# Fitting a minibinder to a leucine-rich site on an SRPBCC family protein

A surface that mixes hydrophobic side chains with charged and polar ones poses two problems at once. A binder must cover the nonpolar patch without crowding it, and it must leave nearby polar groups either a partner or access to water. The target here, an SRPBCC family protein from Lactobacillaceae, presents such a site: a helix and neighboring loops rich in leucine, interspersed with lysine, glutamine and histidine. All structures and outcomes below are computed predictions, and real binding may differ.

Target sequence: MQYKLFSNIVSVNAELERVKEVLVHPQYLLEWVPEITTVNQEGAKFIIKRAEAALNQHETITLSTAGNHIRYQSTGGKLAYQIVFTITETAAGVSVLQEELYIPEKTNLQLPLKLLAPIAKHTFNVNLNNLASLIEKLPRLEN

Starting minibinder, 76 residues: GEPRLLTLTGIYRHRDAAGRLVEEPDFDFTVDANDPAFREDVRDFLGLIAGALPTADPDYRDAYLQMRAALEQVLQ

Predicted complex (target, then binder):
Amino acid sequence: MQYKLFSNIVSVNAELERVKEVLVHPQYLLEWVPEITTVNQEGAKFIIKRAEAALNQHETITLSTAGNHIRYQSTGGKLAYQIVFTITETAAGVSVLQEELYIPEKTNLQLPLKLLAPIAKHTFNVNLNNLASLIEKLPRLEN
Amino acid sequence: GEPRLLTLTGIYRHRDAAGRLVEEPDFDFTVDANDPAFREDVRDFLGLIAGALPTADPDYRDAYLQMRAALEQVLQ
Repeated sequence: MQYKLFSNIVSVNAELERVKEVLVHPQYLLEWVPEITTVNQEGAKFIIKRAEAALNQHETITLSTAGNHIRYQSTGGKLAYQIVFTITETAAGVSVLQEELYIPEKTNLQLPLKLLAPIAKHTFNVNLNNLASLIEKLPRLEN
Repeated sequence: GEPRLLTLTGIYRHRDAAGRLVEEPDFDFTVDANDPAFREDVRDFLGLIAGALPTADPDYRDAYLQMRAALEQVLQ
């Protein structure tokens, strides 16, 4: 049973296909998530290391897609979770990207999930805005 | 060792998916402050707060500072 911890949303000045292209390559996590220090791909798995003070200092991400939904499933860390990204094109060259984070109802954490939610929501929202900026700047015109 | 029961209380404020400021009644939980698993989680949460503070939304900043102080006291 999965529980939605939070939802965030950002507008991206990019076409839907461009947003999706970045999200289907988790190697980009190094560029928009500051606490991630390495991303190593092993087949369909992406092995993630985060700096100290992270709940999931090590984790494995697997990716799945369904239409304009991209799902990152995290396992192997202190807290399993999944992120579902939903992309909607609202105007030519403008997309809305929704980020929803889900966790198991039962966790090993000794603090209530109510303490985690606002902290995580804020941190993920900062990273989501970094992602939007990255997507808007990816064209090779940046020499 | 002996349990050391602490009760942490507060009201936190956050923005919901619609961007509205929401004030929740709430956290009021009692915990054994000497439990090693709890102390490890406290250290992890302090790290999360430290990462969040530089960009903290003004609506949450005071709550983060109060939470940090309470959790630091727990580790003393």

The binder meets the site mainly through its second strand, its two helices and the loop between those helices. Each variant makes one substitution in the running best, initially the starting design, and is compared with it.

## Ile49Val

Ile49, in the binder's first helix, rests against target Ile119. Shortening it to valine is predicted to be neutral. Val49 only grazes Ile119, but binder Phe45 now reaches that residue, which may compensate for the missing carbon. The running best keeps isoleucine.

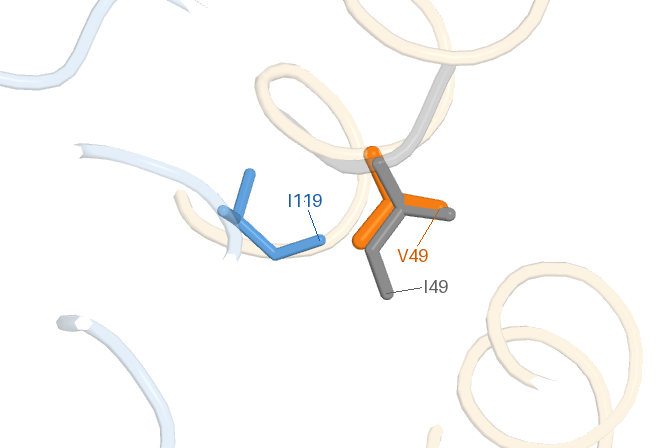
Ile49Val beside target Ile119, with the old side chain in gray, the new one in orange and the target in blue. Each close-up shows one of several predicted models, with close polar atoms joined by dashes; a bond that most other predictions lack is treated as absent in the text.

## Phe29Trp

Phe29, on the second strand, covers target Leu111, Pro112 and Leu115. The larger tryptophan is predicted to be neutral. This variant cannot be placed reliably on the target, however, so no contacts are available to explain the result. Phe29 stays.

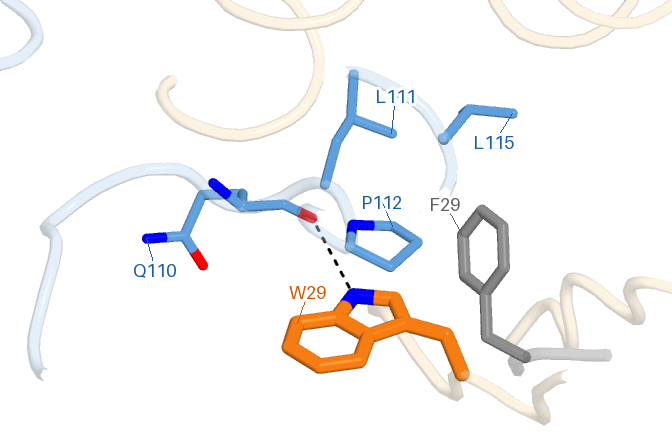
Phe29Trp with target Gln110, Leu111, Pro112 and Leu115.

## Tyr12Arg

Tyr12 lies on the first strand and has no consistent contact with the target. Arginine here is predicted to be neutral. It finds no lasting partner either, suggesting that the added charge stays outside the interface. The running best is unchanged.

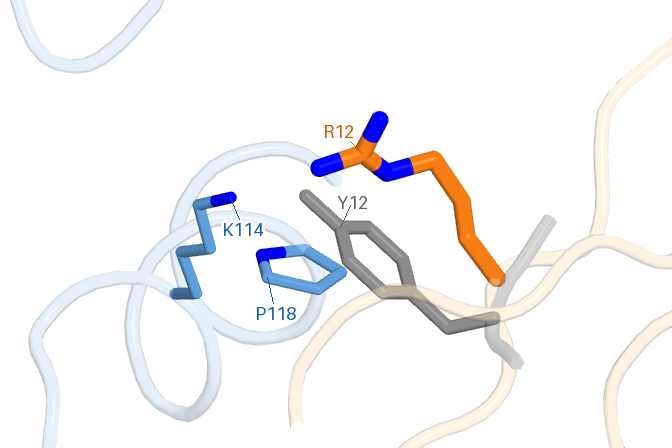
Tyr12Arg with target Lys114 and Pro118.

## Phe38Val

Phe38, in the first helix, lies against Gln110 and Leu111 in a target loop. Replacing it with valine is predicted to be strongly beneficial, and this variant becomes the running best.

Val38 keeps the contact with Gln110 and gives up Leu111, while binder Phe45 gains target Leu109. A plausible reading is that the bulky ring keeps the loop from settling against the helix. A smaller side chain can help if it lets its neighbors fit better.

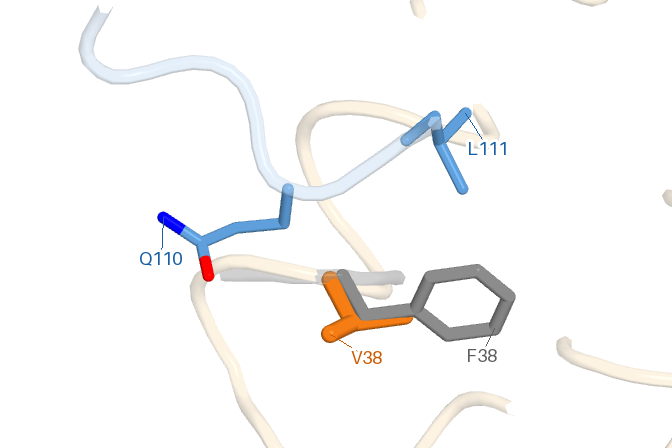
Phe38Val beside target Gln110 and Leu111.

## Met67Ile

From the second helix, Met67 spans target Leu115 and Ile119. The change to isoleucine is predicted to be neutral. The shorter, branched side chain retains only Leu115, while binder Leu71 picks up target Leu111, so loss and gain may cancel. Methionine is retained.

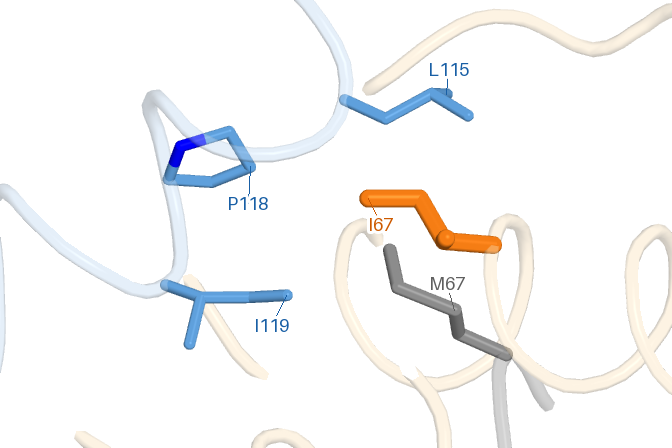
Met67Ile with target Leu115, Pro118 and Ile119.

## Phe29Trp with Val38 in place

Tryptophan again replaces Phe29, which still contacts target Leu111, Pro112 and Leu115. In this background the substitution is predicted to be deleterious, and it is dropped.

Trp29 loses Leu111, and the backbone hydrogen bond between binder Asp26 and target Lys114 disappears. Binder Tyr12 and Phe27 gain contacts with target Ala117 and Pro112, respectively. The larger ring probably shifts the strands, a change that may cost more in this improved interface than in the starting one.

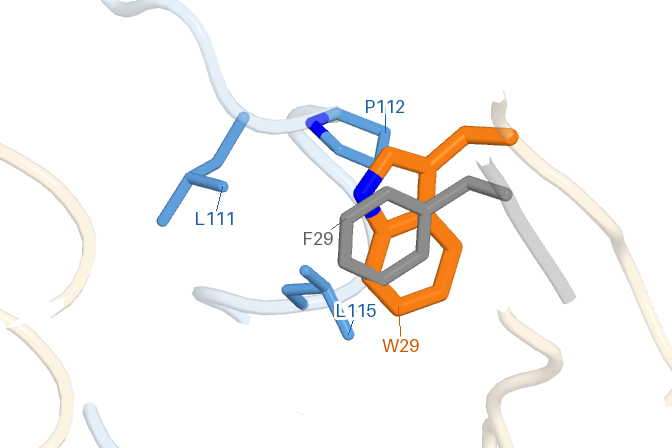
Phe29Trp beside target Leu111, Pro112 and Leu115.

## Phe45Trp

Phe45 projects from the first helix into a cluster of target leucines: Leu109, Leu111, Leu115 and Leu116. Enlarging it to tryptophan is predicted to be strongly deleterious.

Trp45 trades Leu109 for target Leu113, and the effects spread. Binder Asp44 loses its contact with target Leu55, and hydrogen bonds disappear from binder Thr55 to target His122 and from binder Tyr64 to the backbone of target Pro118, although binder Asp57 now touches His122. The leucine cluster apparently cannot take the larger ring without displacing the binder. Phe45 stays.

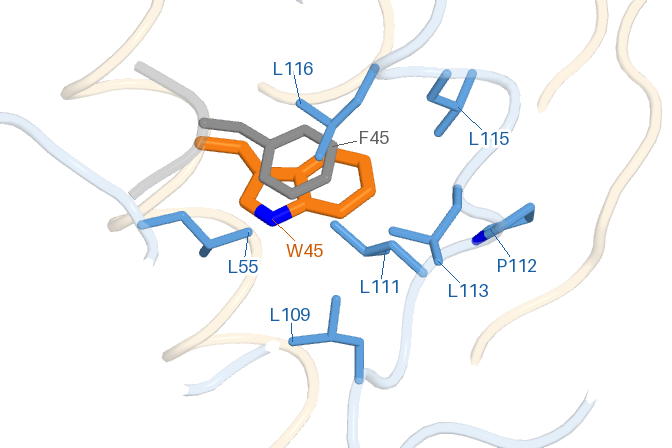
Phe45Trp among target Leu55, Leu109, Leu111, Pro112, Leu113, Leu115 and Leu116.

## Val31Arg

Val31, on the second strand, only brushes target Gln110 and Leu111. Arginine is predicted to be strongly deleterious and is not kept.

Arg31 forms a hydrogen bond to the Gln110 backbone, but binder Val42 and Phe45 lose target Leu111 and Leu109, respectively. The backbone hydrogen bond between binder Asp26 and target Lys114 also goes. Accommodating a long, charged side chain likely loosens the hydrophobic packing beside it.

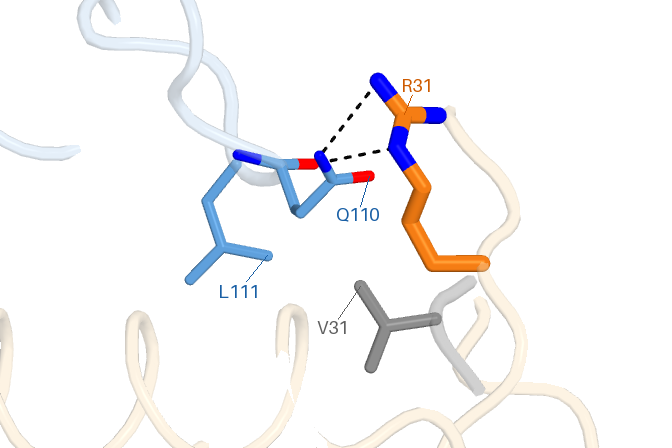
Val31Arg beside target Gln110 and Leu111.

## Ala52Arg

Ala52, in the first helix, makes glancing contact with target Ile119, His122 and Thr123. Putting arginine there is predicted to be strongly deleterious.

The new contacts look attractive: Arg52 forms a salt bridge with target Glu35 and a hydrogen bond with Thr123. Binder Leu48 also meets target Ala54, and binder Asp57 and Tyr60 meet His122. Yet binder Thr55 loses its hydrogen bonds to His122, and binder Tyr64 loses its bond to the target Pro118 backbone. Alanine, which stays, probably allows the close approach these bonds need.

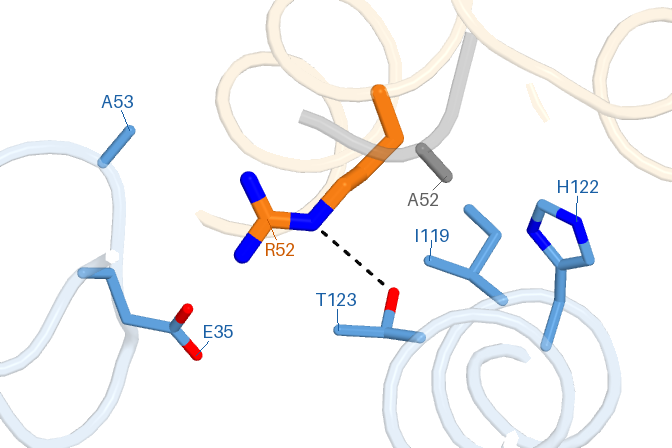
Ala52Arg with target Glu35, Ala53, Ile119, His122 and Thr123.

## Ala56Asn

Ala56 sits in the loop between the binder's helices, just within reach of target His122. The asparagine substitution is predicted to be strongly deleterious and is discarded.

Asn56 has no stable target partner. Binder Thr55 loses its backbone hydrogen bond to His122, and binder Asp44 separates from target Leu55. Asparagine's size or backbone preferences may reshape the loop, though the contacts do not establish this.

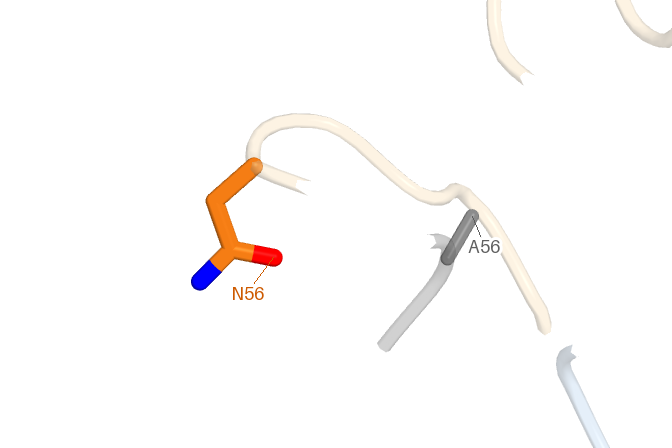
Ala56Asn, with the old binder overlaid on the new pose and no target residue near enough to draw.

## Phe27Ser

On the second strand, Phe27 leans on target Leu115. Serine in its place is predicted to be deleterious. Ser27 no longer reaches Leu115 and only skims target Lys114, so the likely cost is lost hydrophobic cover. The running best keeps Phe27.

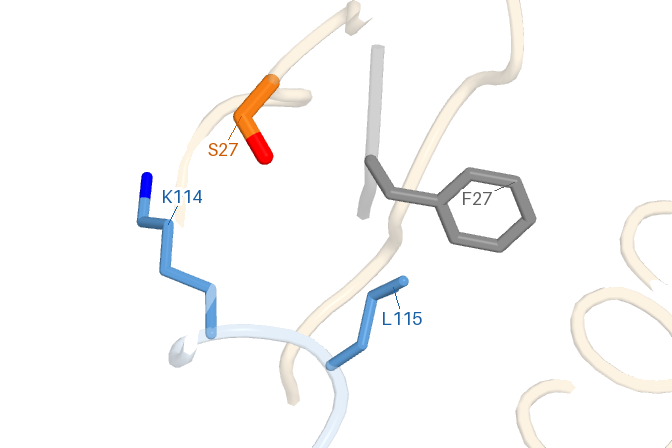
Phe27Ser with target Lys114 and Leu115.

## Tyr60Glu

Tyr60, in the second helix, makes no persistent target contact. Glutamate is predicted to be beneficial, and it joins Val38 in the running best.

Glu60 lies against target His122 and forms a hydrogen bond with it. Binder Ala52 gains a backbone hydrogen bond to the same histidine, and binder Leu71 reaches target Leu111. A carboxylate is a good acceptor for a histidine ring NH, so better polar pairing may explain the gain.

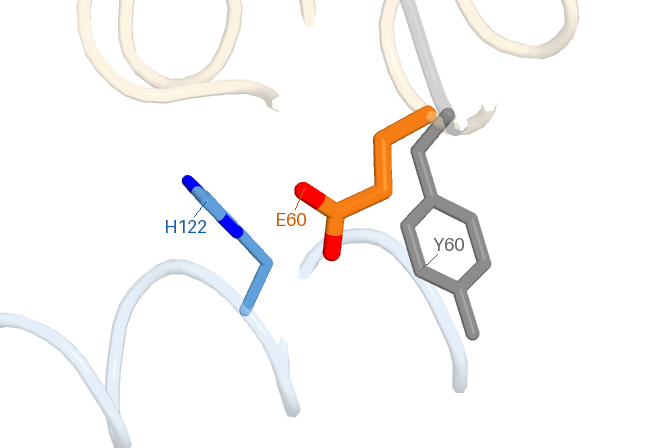
Tyr60Glu beside target His122.

## Ile49Leu

Binder Ile49, still against target Ile119, now becomes its isomer leucine. The exchange is predicted to be neutral. Leu49 keeps that contact, although binder Leu71 loses target Leu111. Together with the valine result, this suggests that the position accepts several aliphatic shapes. Isoleucine remains.

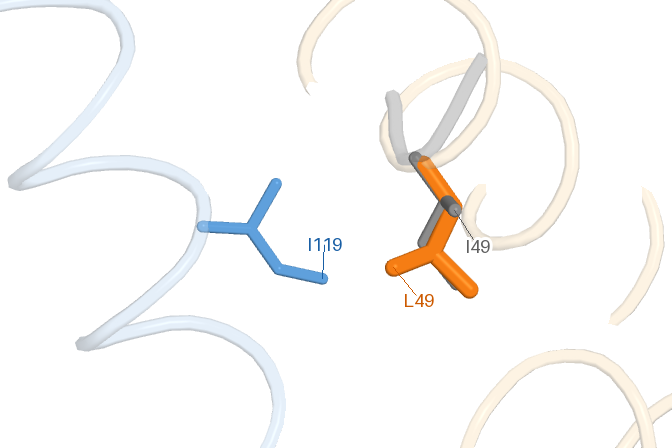
Ile49Leu beside target Ile119.

## Ala56Ser

Serine replaces Ala56, the loop residue at the edge of target His122. This is predicted to be neutral, so alanine stays. Ser56 touches the histidine just as lightly, while binder Thr55 gains target Val126 and binder Leu71 loses target Leu111. Since serine and asparagine are both polar, size or shape more likely explains their different outcomes, although the backgrounds also differ.

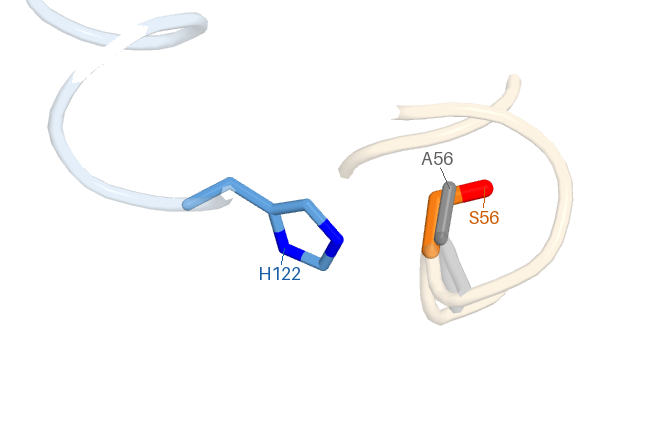
Ala56Ser beside target His122.

## Leu48Arg

Leu48, in the first helix, contacts Leu55 in a target loop. The change to arginine is predicted to be strongly deleterious.

Arg48 still touches Leu55, but binder Glu40 and Asp44 both lose their salt bridges to target Lys78. The new positive charge may compete for those carboxylates or repel the lysine. Leu48 is retained.

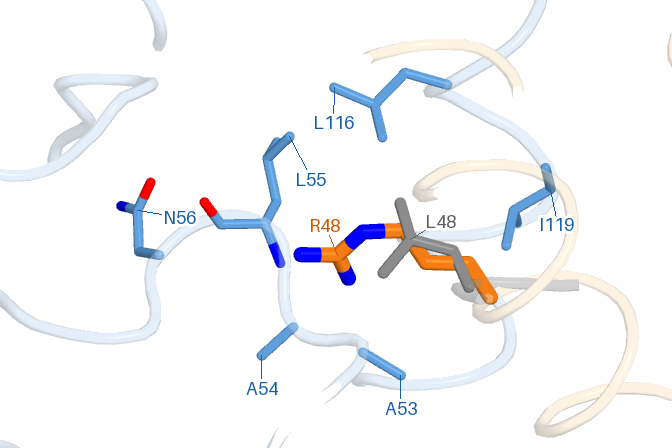
Leu48Arg with target Ala53, Ala54, Leu55, Asn56, Leu116 and Ile119.

## Phe27Arg

Binder Phe27, the neighbor of target Leu115, is replaced by arginine. The substitution is predicted to be deleterious and is not carried forward.

Arg27 lies against target Lys114, bringing like charges together, and binder Asp26 loses its backbone hydrogen bond to that lysine. Binder Tyr12 gains contact with Lys114, while binder Leu71 loses target Leu111. Repulsion may contribute, but serine and arginine share the loss of Leu115, making that the simpler explanation.

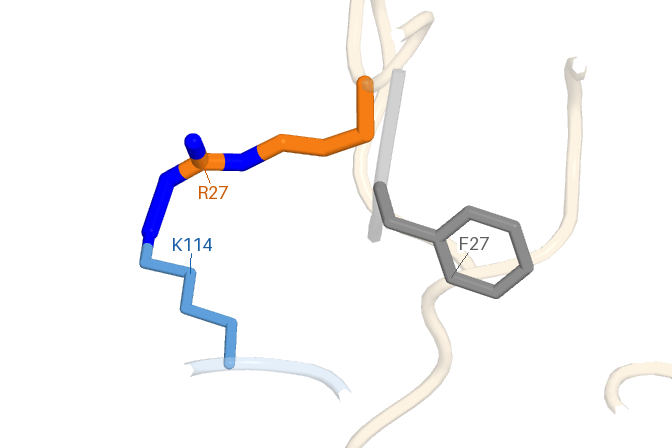
Phe27Arg near target Lys114, with the old binder overlaid on the new pose.

## Tyr12Arg with Val38 and Glu60 in place

Binder Tyr12 still lacks a regular partner on the target. Arginine is again predicted to be neutral, and tyrosine stays. Arg12 just reaches target Pro118. Binder Asp26 loses its bond to target Lys114 and binder Leu71 leaves target Leu111, which suggests that neither interaction is essential.

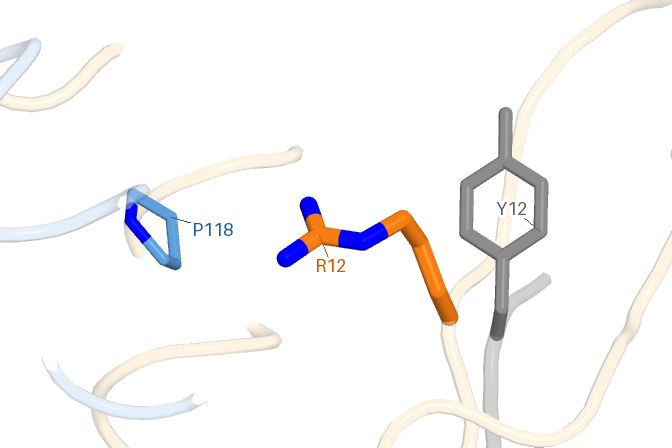
Tyr12Arg near target Pro118.

## Ala63Arg

Ala63, in the second helix, has no sustained contact with the target. Extending it to arginine is predicted to be beneficial, giving a new running best.

Arg63 rests against target Pro118, while binder Glu60 loses its hydrogen bond to target His122. No new salt bridge appears, so the gain plausibly comes from arginine's reach, which lets it cover the proline ring.

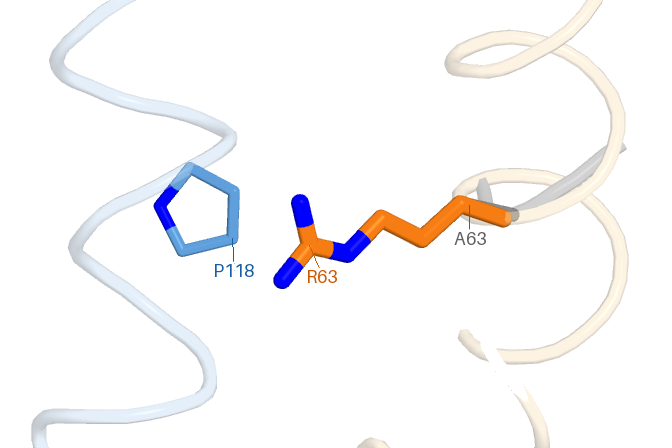
Ala63Arg beside target Pro118.

## Phe38Val/Tyr60Glu/Ala63Arg

The best design overall carries Phe38Val/Tyr60Glu/Ala63Arg. Relative to the start, the combination is predicted to be strongly beneficial, and its interface is modelled with confidence.

Final sequence: GEPRLLTLTGIYRHRDAAGRLVEEPDFDFTVDANDPAVREDVRDFLGLIAGALPTADPDERDRYLQMRAALEQVLQ

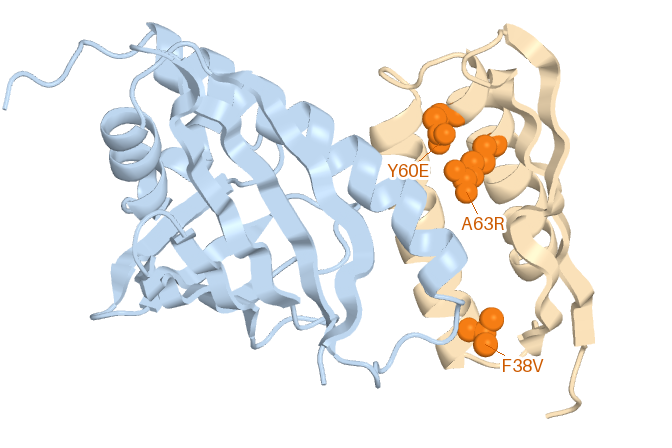
The final complex, with the target in pale blue, the binder in pale orange and the side chains of Phe38Val/Tyr60Glu/Ala63Arg as orange spheres.

## What this target wants from a binder

The predictions favor a hydrophobic center of well-matched size. Binder Phe27, Phe29 and Phe45 gather around target Leu115 and its neighbors, supported by binder Val42, Met67 and Leu71. Position 49 accepts several aliphatic side chains opposite target Ile119, and position 38 does much better with valine than with phenylalanine.

Around that center, the favored design sets binder Glu40, Asp41 and Asp44 against target Lys78. Binder Ala52 and Thr55 form hydrogen bonds with target His122, and binder Arg63 and Tyr64 engage target Pro118. Glutamate is preferred to tyrosine at position 60, even though its own hydrogen bond does not persist.

The predictions also favor keeping binder positions 52 and 56 small, and avoiding tryptophan at 29 and 45, loss of the ring at 27, and arginine at 31, 48 or 52. Added length appears useful at the rim, as at position 63, where it reaches the target while leaving the central packing intact.